# Mutating a helical minibinder against alpha-ribazole kinase

The starting design is a 63-residue minibinder that lays two helices against its target, alpha-ribazole kinase from a Tissierellia bacterium. All structures and binding effects here are computed predictions, and none has been measured.

Target sequence: MTIKRFRDLTLFDVEATTFLLACDSIGGIGAKEADVIKVSEEVVGYFLCRVPLMELLSQGVSPGVAVLTLANEKTPTAEGVYRGVAMALEEIGIDPSMILNGSTEENIPTIQTGIGITLIGATGKDFAFSSSPSGSQIYALGIPKVGDAVLEDKGEIVPLALITELKQNKDIFELLPVGSKGCIYEANELARTSGLRFKEADTLPSWAHDSAGPACVVLATVDHPDVLKGVEVPTTLLGTLVDA

Starting design: HDDAGDDDDFLRFLAFIISQLERALPRLERRQARNPDDSEIRRQIQFIRRVIRRLERIVREYR

Computed backbone of the complex, before any changes:
């Protein structure tokens, strides 16, 4: 078994099947005594799952296995986190009982939230990451948000269902979720993996470098803006891909 | 937990989730119209409608 890495994804082949793995972790955010940011366990679980889910869906792969590992007790922490993870999976029509399992820490009391998830999806042996041709335009879909602003959003962050729909559009070359490092960082990463250079637009939004939190923004590469007609979140030109 | 801040955050969270689910349905319905024989899309639509009903009931009883 040979393991490959591409951006934040891990891949391996078994016979004619390629498996893609995406993971994320959260520490110090939740309802435990020593958590730095206090939120309910369901909120933590939802966003823990949403980030790697965006990574798989952006590649056109749905998860077939979800493994949740918690350095925390089953009751109350893991039960709440499981409900949040389940809600993320339910958002894209997956029954959590079919794919979700996990492990908790029952012997050692812990006072700070410490949790991780790994999502695994399968695709065919001919799977290849898309690349964007020279001359492509890069758009940010959605507006970066963090903290309470995420839950108060009024249609400005990217819903999971939009990614599934966009991946069906052959005129979109790539989709790349944006997290804590921001849109410009990810635009340069997209250019690098396509063997190109990112040329910024003459005017960038003030939030171009802001954290997009739990993948509130997705980059899309297209050859013209008409491809994104009808997308129901804000779309913003960030620049173009040019020859190095 | 039972903190008043946690209750407000949980209700905002459920409203956010219901909103995401309601935004997903028109997309799936358009896909089904283009693929009327695809039973998996039909199952997804029915599943999401059940989830919305469940969550809306939780919100009503919680308030």
């Amino acid at each position: 078994m040979t393991i490959k890495r591409f951006r934040d994804l891990t891949l391996f082949d078994v016979e004619a099947t390629t498996f893609l793995l995406a993971c994320d972790s959260i520490g110090g955010i939740g309802a435990k005594e020593a958590d730095v940011i206090k939120v309910s366990e369901e909120v933590v679980g939802y966003f823990l799952c949403r980030v790697p889910l965006m990574e798989l869906l952006s590649q056109g792969v749905s998860p077939g296995v979800a493994v949740l590992t918690l350095a925390n007790e089953k009751t109350p922490t893991a039960e709440g986190v499981y409900r949040g993870v389940a809600m993320a999976l339910e958002e894209i029509g997956i029954d959590p009982s079919m794919i979700l399992n996990g492990s908790t820490e029952e012997n050692i009391p812990t006072i700070q939230t410490g949790i991780g998830i790994t999502l695994i999806g399968a695709t065919g042996k001919d799977f290849a990451f898309s690349s964007s041709p020279s001359g492509s335009q890069i758009y940010a879909l959605g507006i970066p948000k963090v903290g309470d602003a995420v839950l108060e959003d009024k249609g400005e962050i990217v819903p999971l269902a939009l990614i599934t729909e966009l991946k069906q559009n052959k005129d979109i070359f790539e989709l790349l979720p944006v997290g804590s490092k921001g849109c410009i960082y990810e635009a340069n990463e997209l250019a690098r993996t396509s063997g190109l250079r990112f040329k910024e637009a003459d005017t960038l939004p003030s939030w171009a470098h802001d954290s997009a939190g739990p993948a509130c923004v997705v980059l899309a590469t297209v050859d013209h803006p008409d491809v994104l007609k009808g997308v129901e979140v804000p779309t913003t030109l960030l620049g173009t891909l040019v020859d190095a | 937990h039972d903190d008043a801040g946690d209750d407000d955050d949980f209700l905002r969270f459920l409203a956010f989730i219901i909103s995401q689910l309601e935004r997903a349905l028109p997309r799936l319905e358009r896909r089904q119209a283009r693929n009327p024989d695809d039973s998996e899309i039909r199952r997804q639509i029915q599943f999401i409608r059940r989830v919305i009903r469940r969550l809306e009931r939780i919100v009503r009883e919680y308030r």

Helix 1 supplies most of the interface. Its F13, F16 and I17 gather around the target's Y46, while R12, R27 and R30 form salt bridges with target glutamates. Helix 2 rests F47, I48, V51 and R54 along the target's stretch from E90 to D95. Each mutant is built on the running best, initially this design, and compared with it.

## Q20H

Q20, on helix 1, lies against the target's E91. With histidine in its place, predicted binding rises, and Q20H is carried forward.

H20 stays against E91, adds a hydrogen bond to it and reaches the target's P159, although binder R27 slips off target A161. The ring probably suits this spot by offering a polar nitrogen to the carboxylate and a flat surface to the proline.

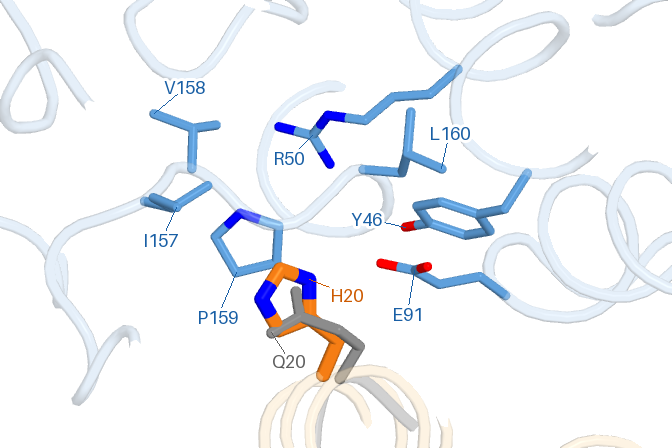
Q20H beside target E91 and P159, with the old side chain in gray, the new one in orange and target residues in blue. These views use one predicted model apiece and draw its polar contacts as dashes; the description keeps to bonds found in a majority of the models.

## D9E+F10M

Early in helix 1, D9 sits near the like-charged target D148, and F10 touches target E42. Against the running best, the computed outcome is positive for binding, so both mutations stay.

E9 now meets the target's V39 and V43 and hydrogen bonds with S40, including its backbone. M10 keeps the E42 contact. Glutamate's longer reach may help, but neither mutation is tested alone, so the credit belongs to the pair.

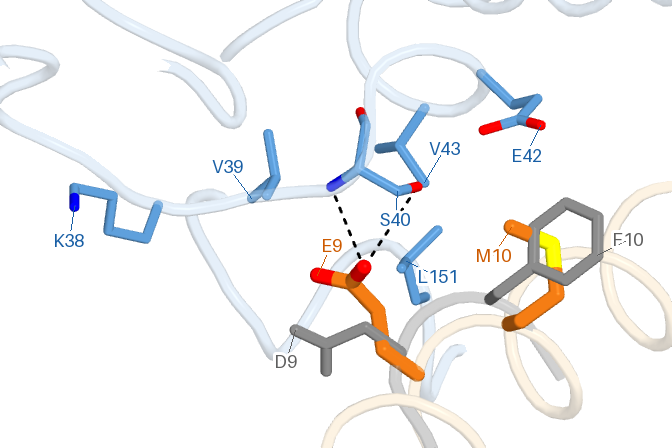
D9E+F10M with target V39, S40, E42 and V43.

## F13L

Helix 1's F13 nestles among the target's E42, V43, Y46, M87 and L151. With leucine here, predicted binding suffers badly, and F13 stays.

L13 loses M87 and L151. Neighboring contacts shift both ways: binder R12 picks up L151 and I17 picks up M87, for example, while binder R43 loses a hydrogen bond to target G93. Leucine likely fills this largely hydrophobic site less well than a broad ring.

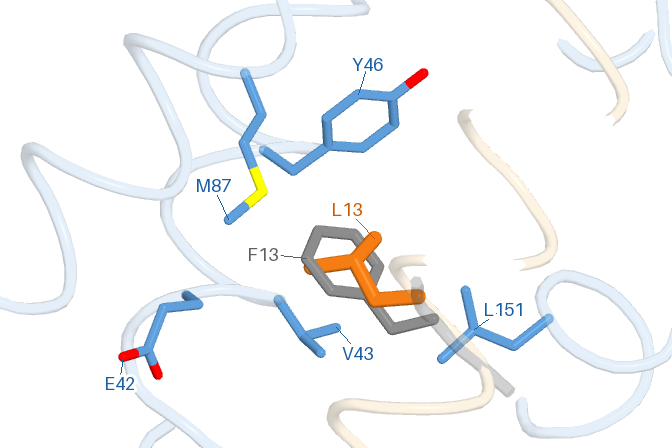
F13L among target E42, V43, Y46, M87 and L151.

## A24F

A24, farther along helix 1, only grazes the target's A161. Phenylalanine here is a probable impairment to modeled binding and is dropped.

F24 does rest against target I92 and A161. Binder R23 gains a hydrogen bond to the backbone of target E232, but binder R43 loses its bond to target G93. Accommodating the ring may nudge the helices out of their preferred position.

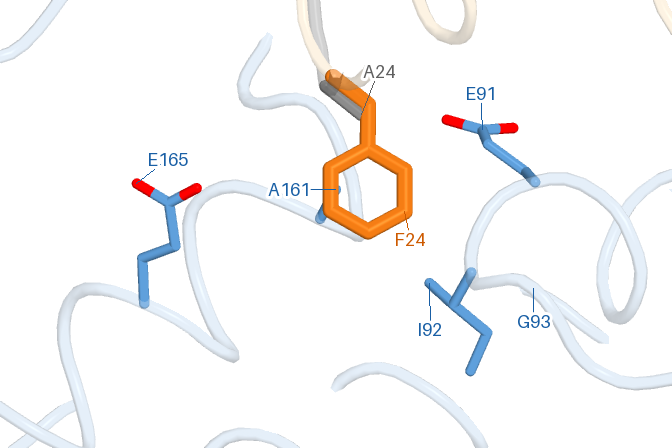
A24F near target I92, G93 and A161.

## I17K

In the running best, I17 of helix 1 leans on the target's Y46. The modeled complex suggests that lysine loosens binding, so the mutant is set aside.

K17 keeps Y46, reaches target M87 and forms a salt bridge with target E91. That bridge probably fails to repay the cost of stripping water from a charge beside hydrophobic side chains.

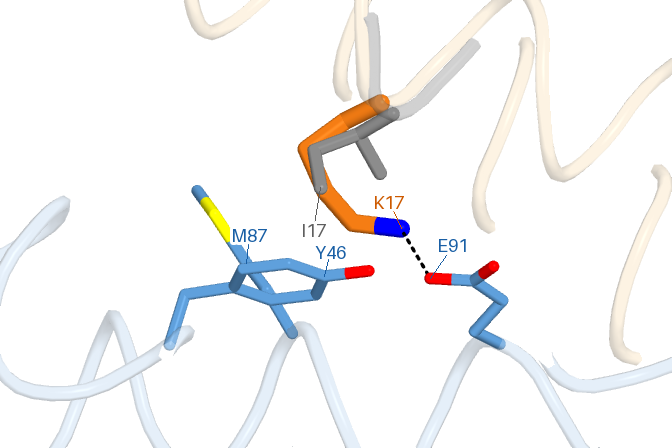
I17K with target Y46, M87 and E91.

## R12L+F13P

On helix 1, R12 forms a salt bridge with target E152, and F13 occupies the site around target Y46 and M87. Once they become leucine and proline, the binder is expected to grip far more loosely than the running best. Neither mutation is kept.

The mutant cannot be placed reliably on the target, so there are no new contacts to read. Proline tends to break helices, and the pair also removes a charge and an aromatic ring. Any of these could contribute.

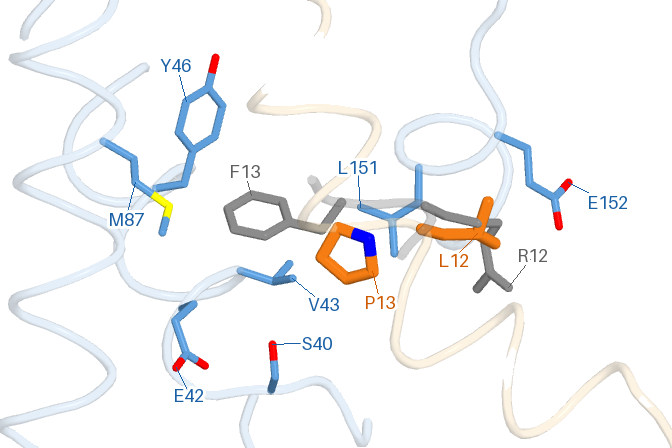
R12L+F13P with target Y46, M87, L151 and E152.

## I17V

This mutation trims a carbon from binder I17, the neighbor of target Y46. Binding rises, according to the model, and I17V joins the running best.

V17 touches both Y46 and target M87, and binder L14 also settles against M87. Taken with the lysine result, this suggests that a compact, uncharged side chain lets the helix sit more snugly.

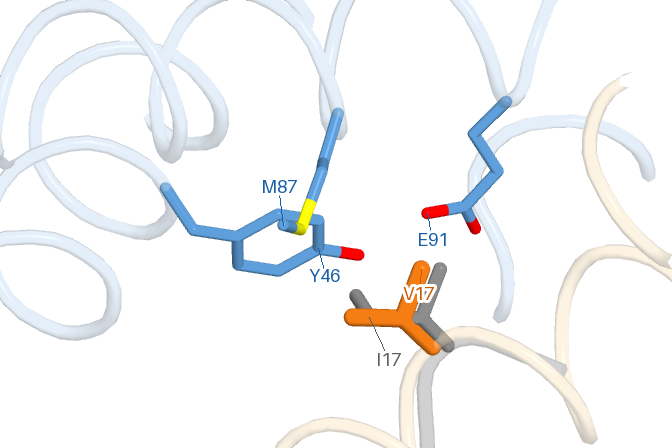
I17V with target Y46, M87 and E91.

## A24K

Binder A24 now brushes the target's E91 and A161. For lysine in this position, the computed outcome is strongly negative for binding, and alanine remains.

K24 contacts A161 and hydrogen bonds to the backbone of E91, while binder L55 reaches target M87. However, binder R27 leaves target L162, and R43 again loses its bond to target G93. As with phenylalanine, a long side chain seems to gain local contacts at its neighbors' expense.

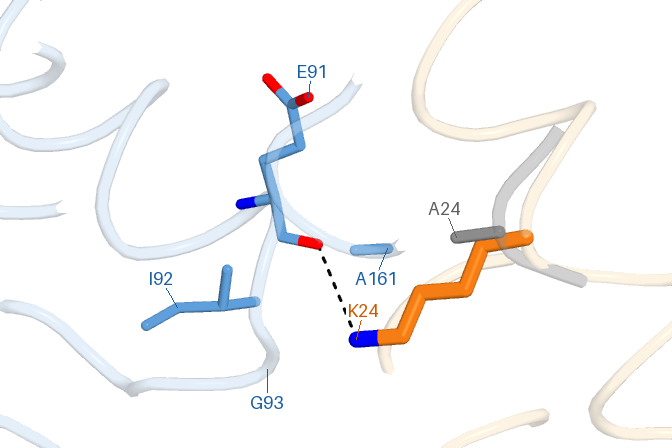
A24K near target E91, G93 and A161.

## V51I

V51, on helix 2, rests against the target's E90. When it grows to isoleucine, predicted binding suffers, so valine stays.

I51 still touches E90. The losses appear on helix 1, where E9 gives up a hydrogen bond to target S40, F16 its contact with target V150, and R27 its salt bridge with target E165. The extra bulk may tilt the whole binder.

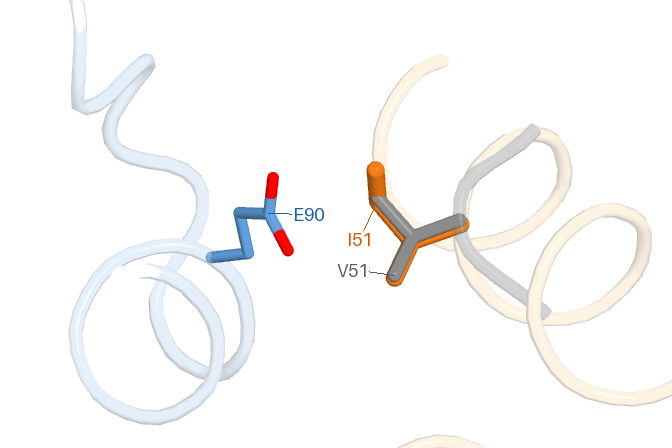
V51I beside target E90.

## F16W

F16 of helix 1 sits among the target's Y46, F47, V150 and L151. Tryptophan is a probable severe impairment to modeled binding and is not adopted.

W16 keeps all those partners, adds target I157 and hydrogen bonds to the backbone of V150. Meanwhile, binder R12 loses its salt bridge with target E152. The larger ring may crowd the site, though the contacts alone hardly explain so large a drop.

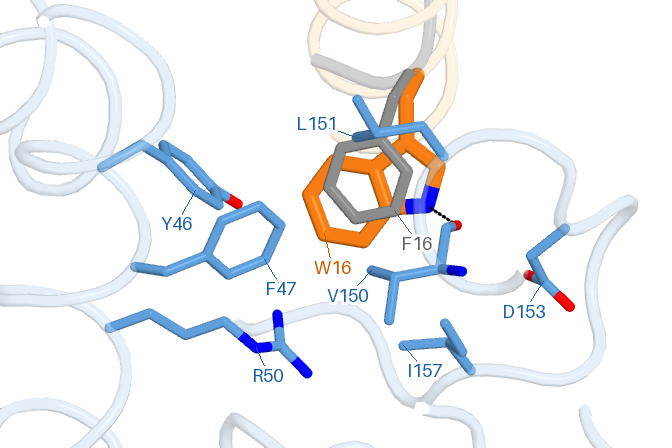
F16W among target Y46, F47, V150, L151 and I157.

## L21D

L21, on helix 1, lies against the target's E91. The modeled complex suggests that aspartate tightens binding, and L21D is carried forward.

D21 puts a negative charge near the negative E91, which would ordinarily be unfavorable, and no new contact appears elsewhere. The contacts do not explain this gain.

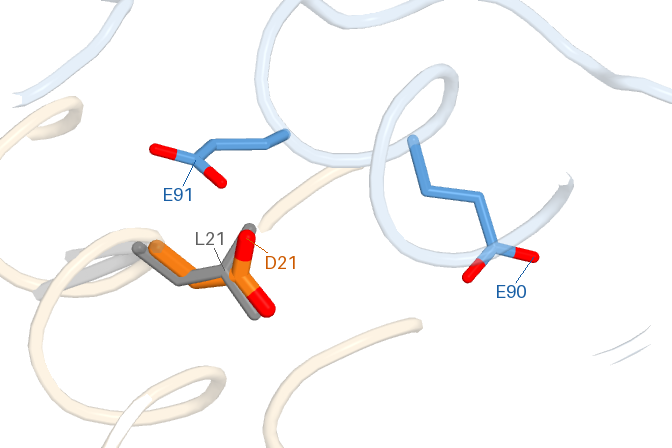
L21D beside target E90 and E91.

## A24K with D21 in place

Binder A24 still only skims target E91 and A161, but now has an aspartate one turn away. Once A24K is made, the binder is predicted to hold the target far more loosely than the running best does, and the mutation is discarded.

K24 touches A161, this time without the hydrogen bond. Binder L55 gains target M87, but R27 leaves target A161 and L162, and R30 loses its salt bridge with target E165. Lack of room again looks like the problem.

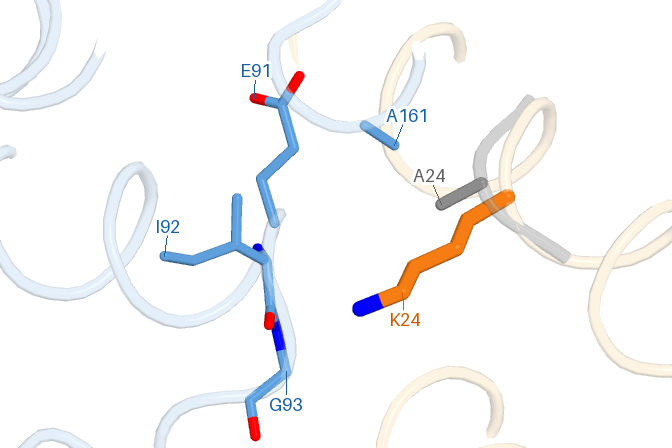
A24K with target E91, I92 and A161.

## F13L with V17 and D21 in place

Binder F13 still contacts target E42, V43, Y46, M87 and L151. With leucine in this background, computed binding suffers, though less sharply than before, and F13 is retained.

L13 now keeps all of the ring's partners, and nearby binder residues add contacts. Farther off, R30 loses its bridge to target E165 and I48 leaves target G93. Touching the same residues evidently need not mean filling the space equally well.

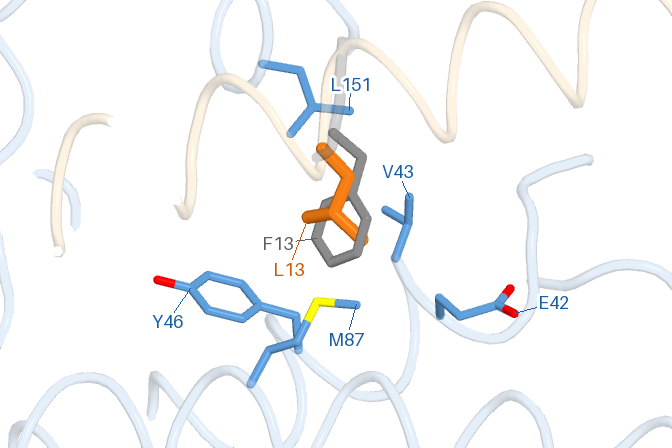
F13L with target V43, Y46, M87 and L151.

## V51Y

Here tyrosine replaces V51, a helix 2 partner of target E90. Computed against the running best, the outcome is heavily negative for binding, and V51 stays.

Y51 hydrogen bonds to E90 and reaches target M87, but binder V17 loses M87. Binder R27 also leaves target A161, and R30's bridge to target E165 breaks. Like isoleucine, tyrosine appears to unsettle helix 1 by adding bulk on helix 2.

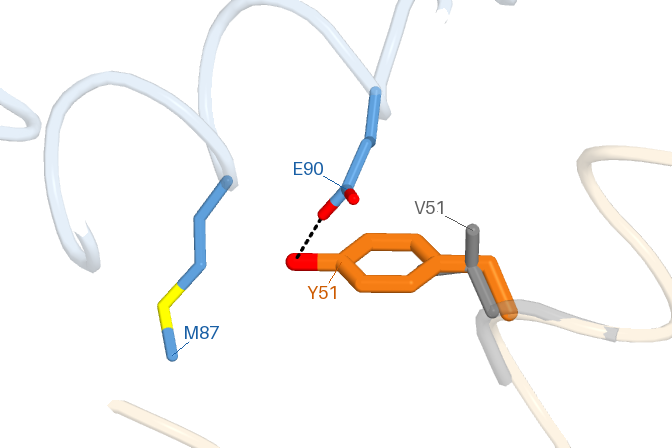
V51Y beside target M87 and E90.

## R43I

R43, on helix 2, donates a hydrogen bond to the backbone of target G93. With isoleucine, modeled binding suffers, so arginine is kept.

I43 makes no lasting contact with the target, and binder R30 loses its bridge to target E165. The likely cause is that isoleucine has neither arginine's reach nor its hydrogen bond donors.

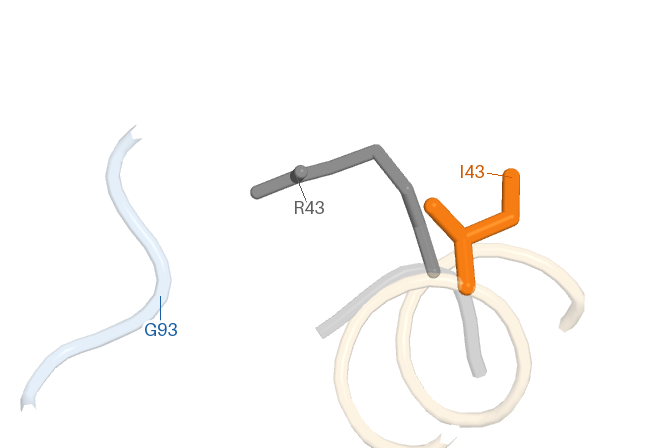
R43I near target G93.

## F13L+I48M

This mutant changes both helices: F13 sits in the site around target Y46, and I48 touches target G93. Together the mutations are a probable impairment to predicted binding, and both are dropped.

L13 keeps the ring's partners, M48 moves to target E91, and binder R30 loses its bridge to target E165. The result resembles F13L alone on this background, suggesting that methionine offers no rescue.

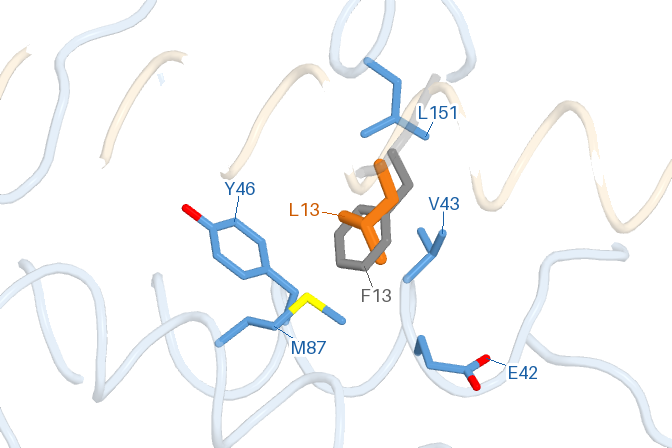
The F13L mutation among target E42, V43, Y46, M87 and L151.

## R23S

R23 of helix 1 rests on the target's P159. The modeled complex suggests that serine leaves binding about the same, so the running best keeps R23.

S23 still touches P159. Arginine's length and charge seem to add little here.

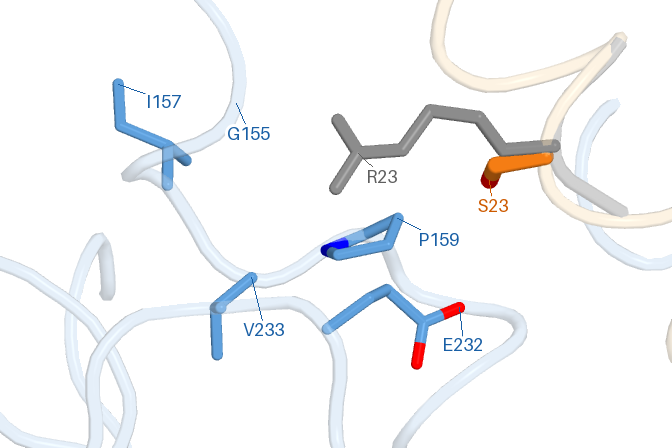
R23S near target I157, P159 and E232.

## The final design

The best design overall is D9E+F10M+I17V+Q20H+L21D, with every mutation on helix 1. It is predicted to bind far better than the starting design, and its interface is modeled with confidence.

Final sequence: HDDAGDDDEMLRFLAFVISHDERALPRLERRQARNPDDSEIRRQIQFIRRVIRRLERIVREYR

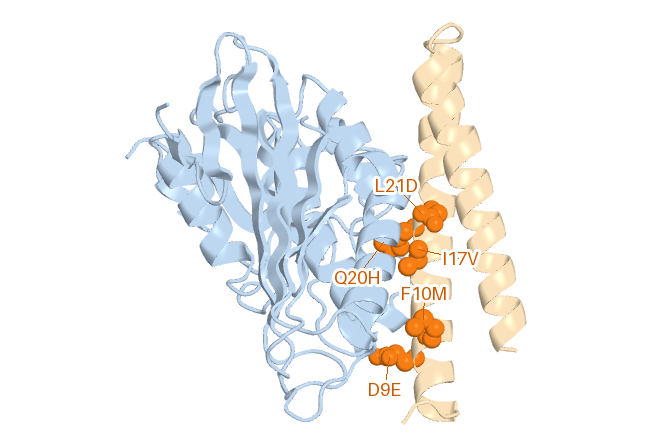
The whole final complex, with the target in pale blue, the binder in pale orange and side chains that differ from the start as orange spheres.

## What this target wants from a binder

The predictions favor a closely fitted hydrophobic center around the target's Y46 and M87. That means phenylalanine at binder positions 13 and 16 and a compact valine at 17, supported by L14.

Around that center, they favor polar side chains that can reach a partner: histidine at 20 for target E91, arginine at 43 for the backbone of target G93, and glutamate at 9 for target S40, though E9 is only tested together with M10. Binder arginines 12, 27, 30 and 54 pair with target glutamates, and binder F47 covers the target's loop at G93 to D95, but none of these is mutated alone. Aspartate is preferred to leucine at binder position 21 for unclear reasons, and position 23 tolerates serine.

The predictions argue against leucine at binder position 13, the R12L+F13P pair, lysine at 17, and extra bulk at 16, 24 or 51. Keep alanine at 24 and valine at 51: larger residues there often make new contacts of their own, yet each one tried weakens predicted binding.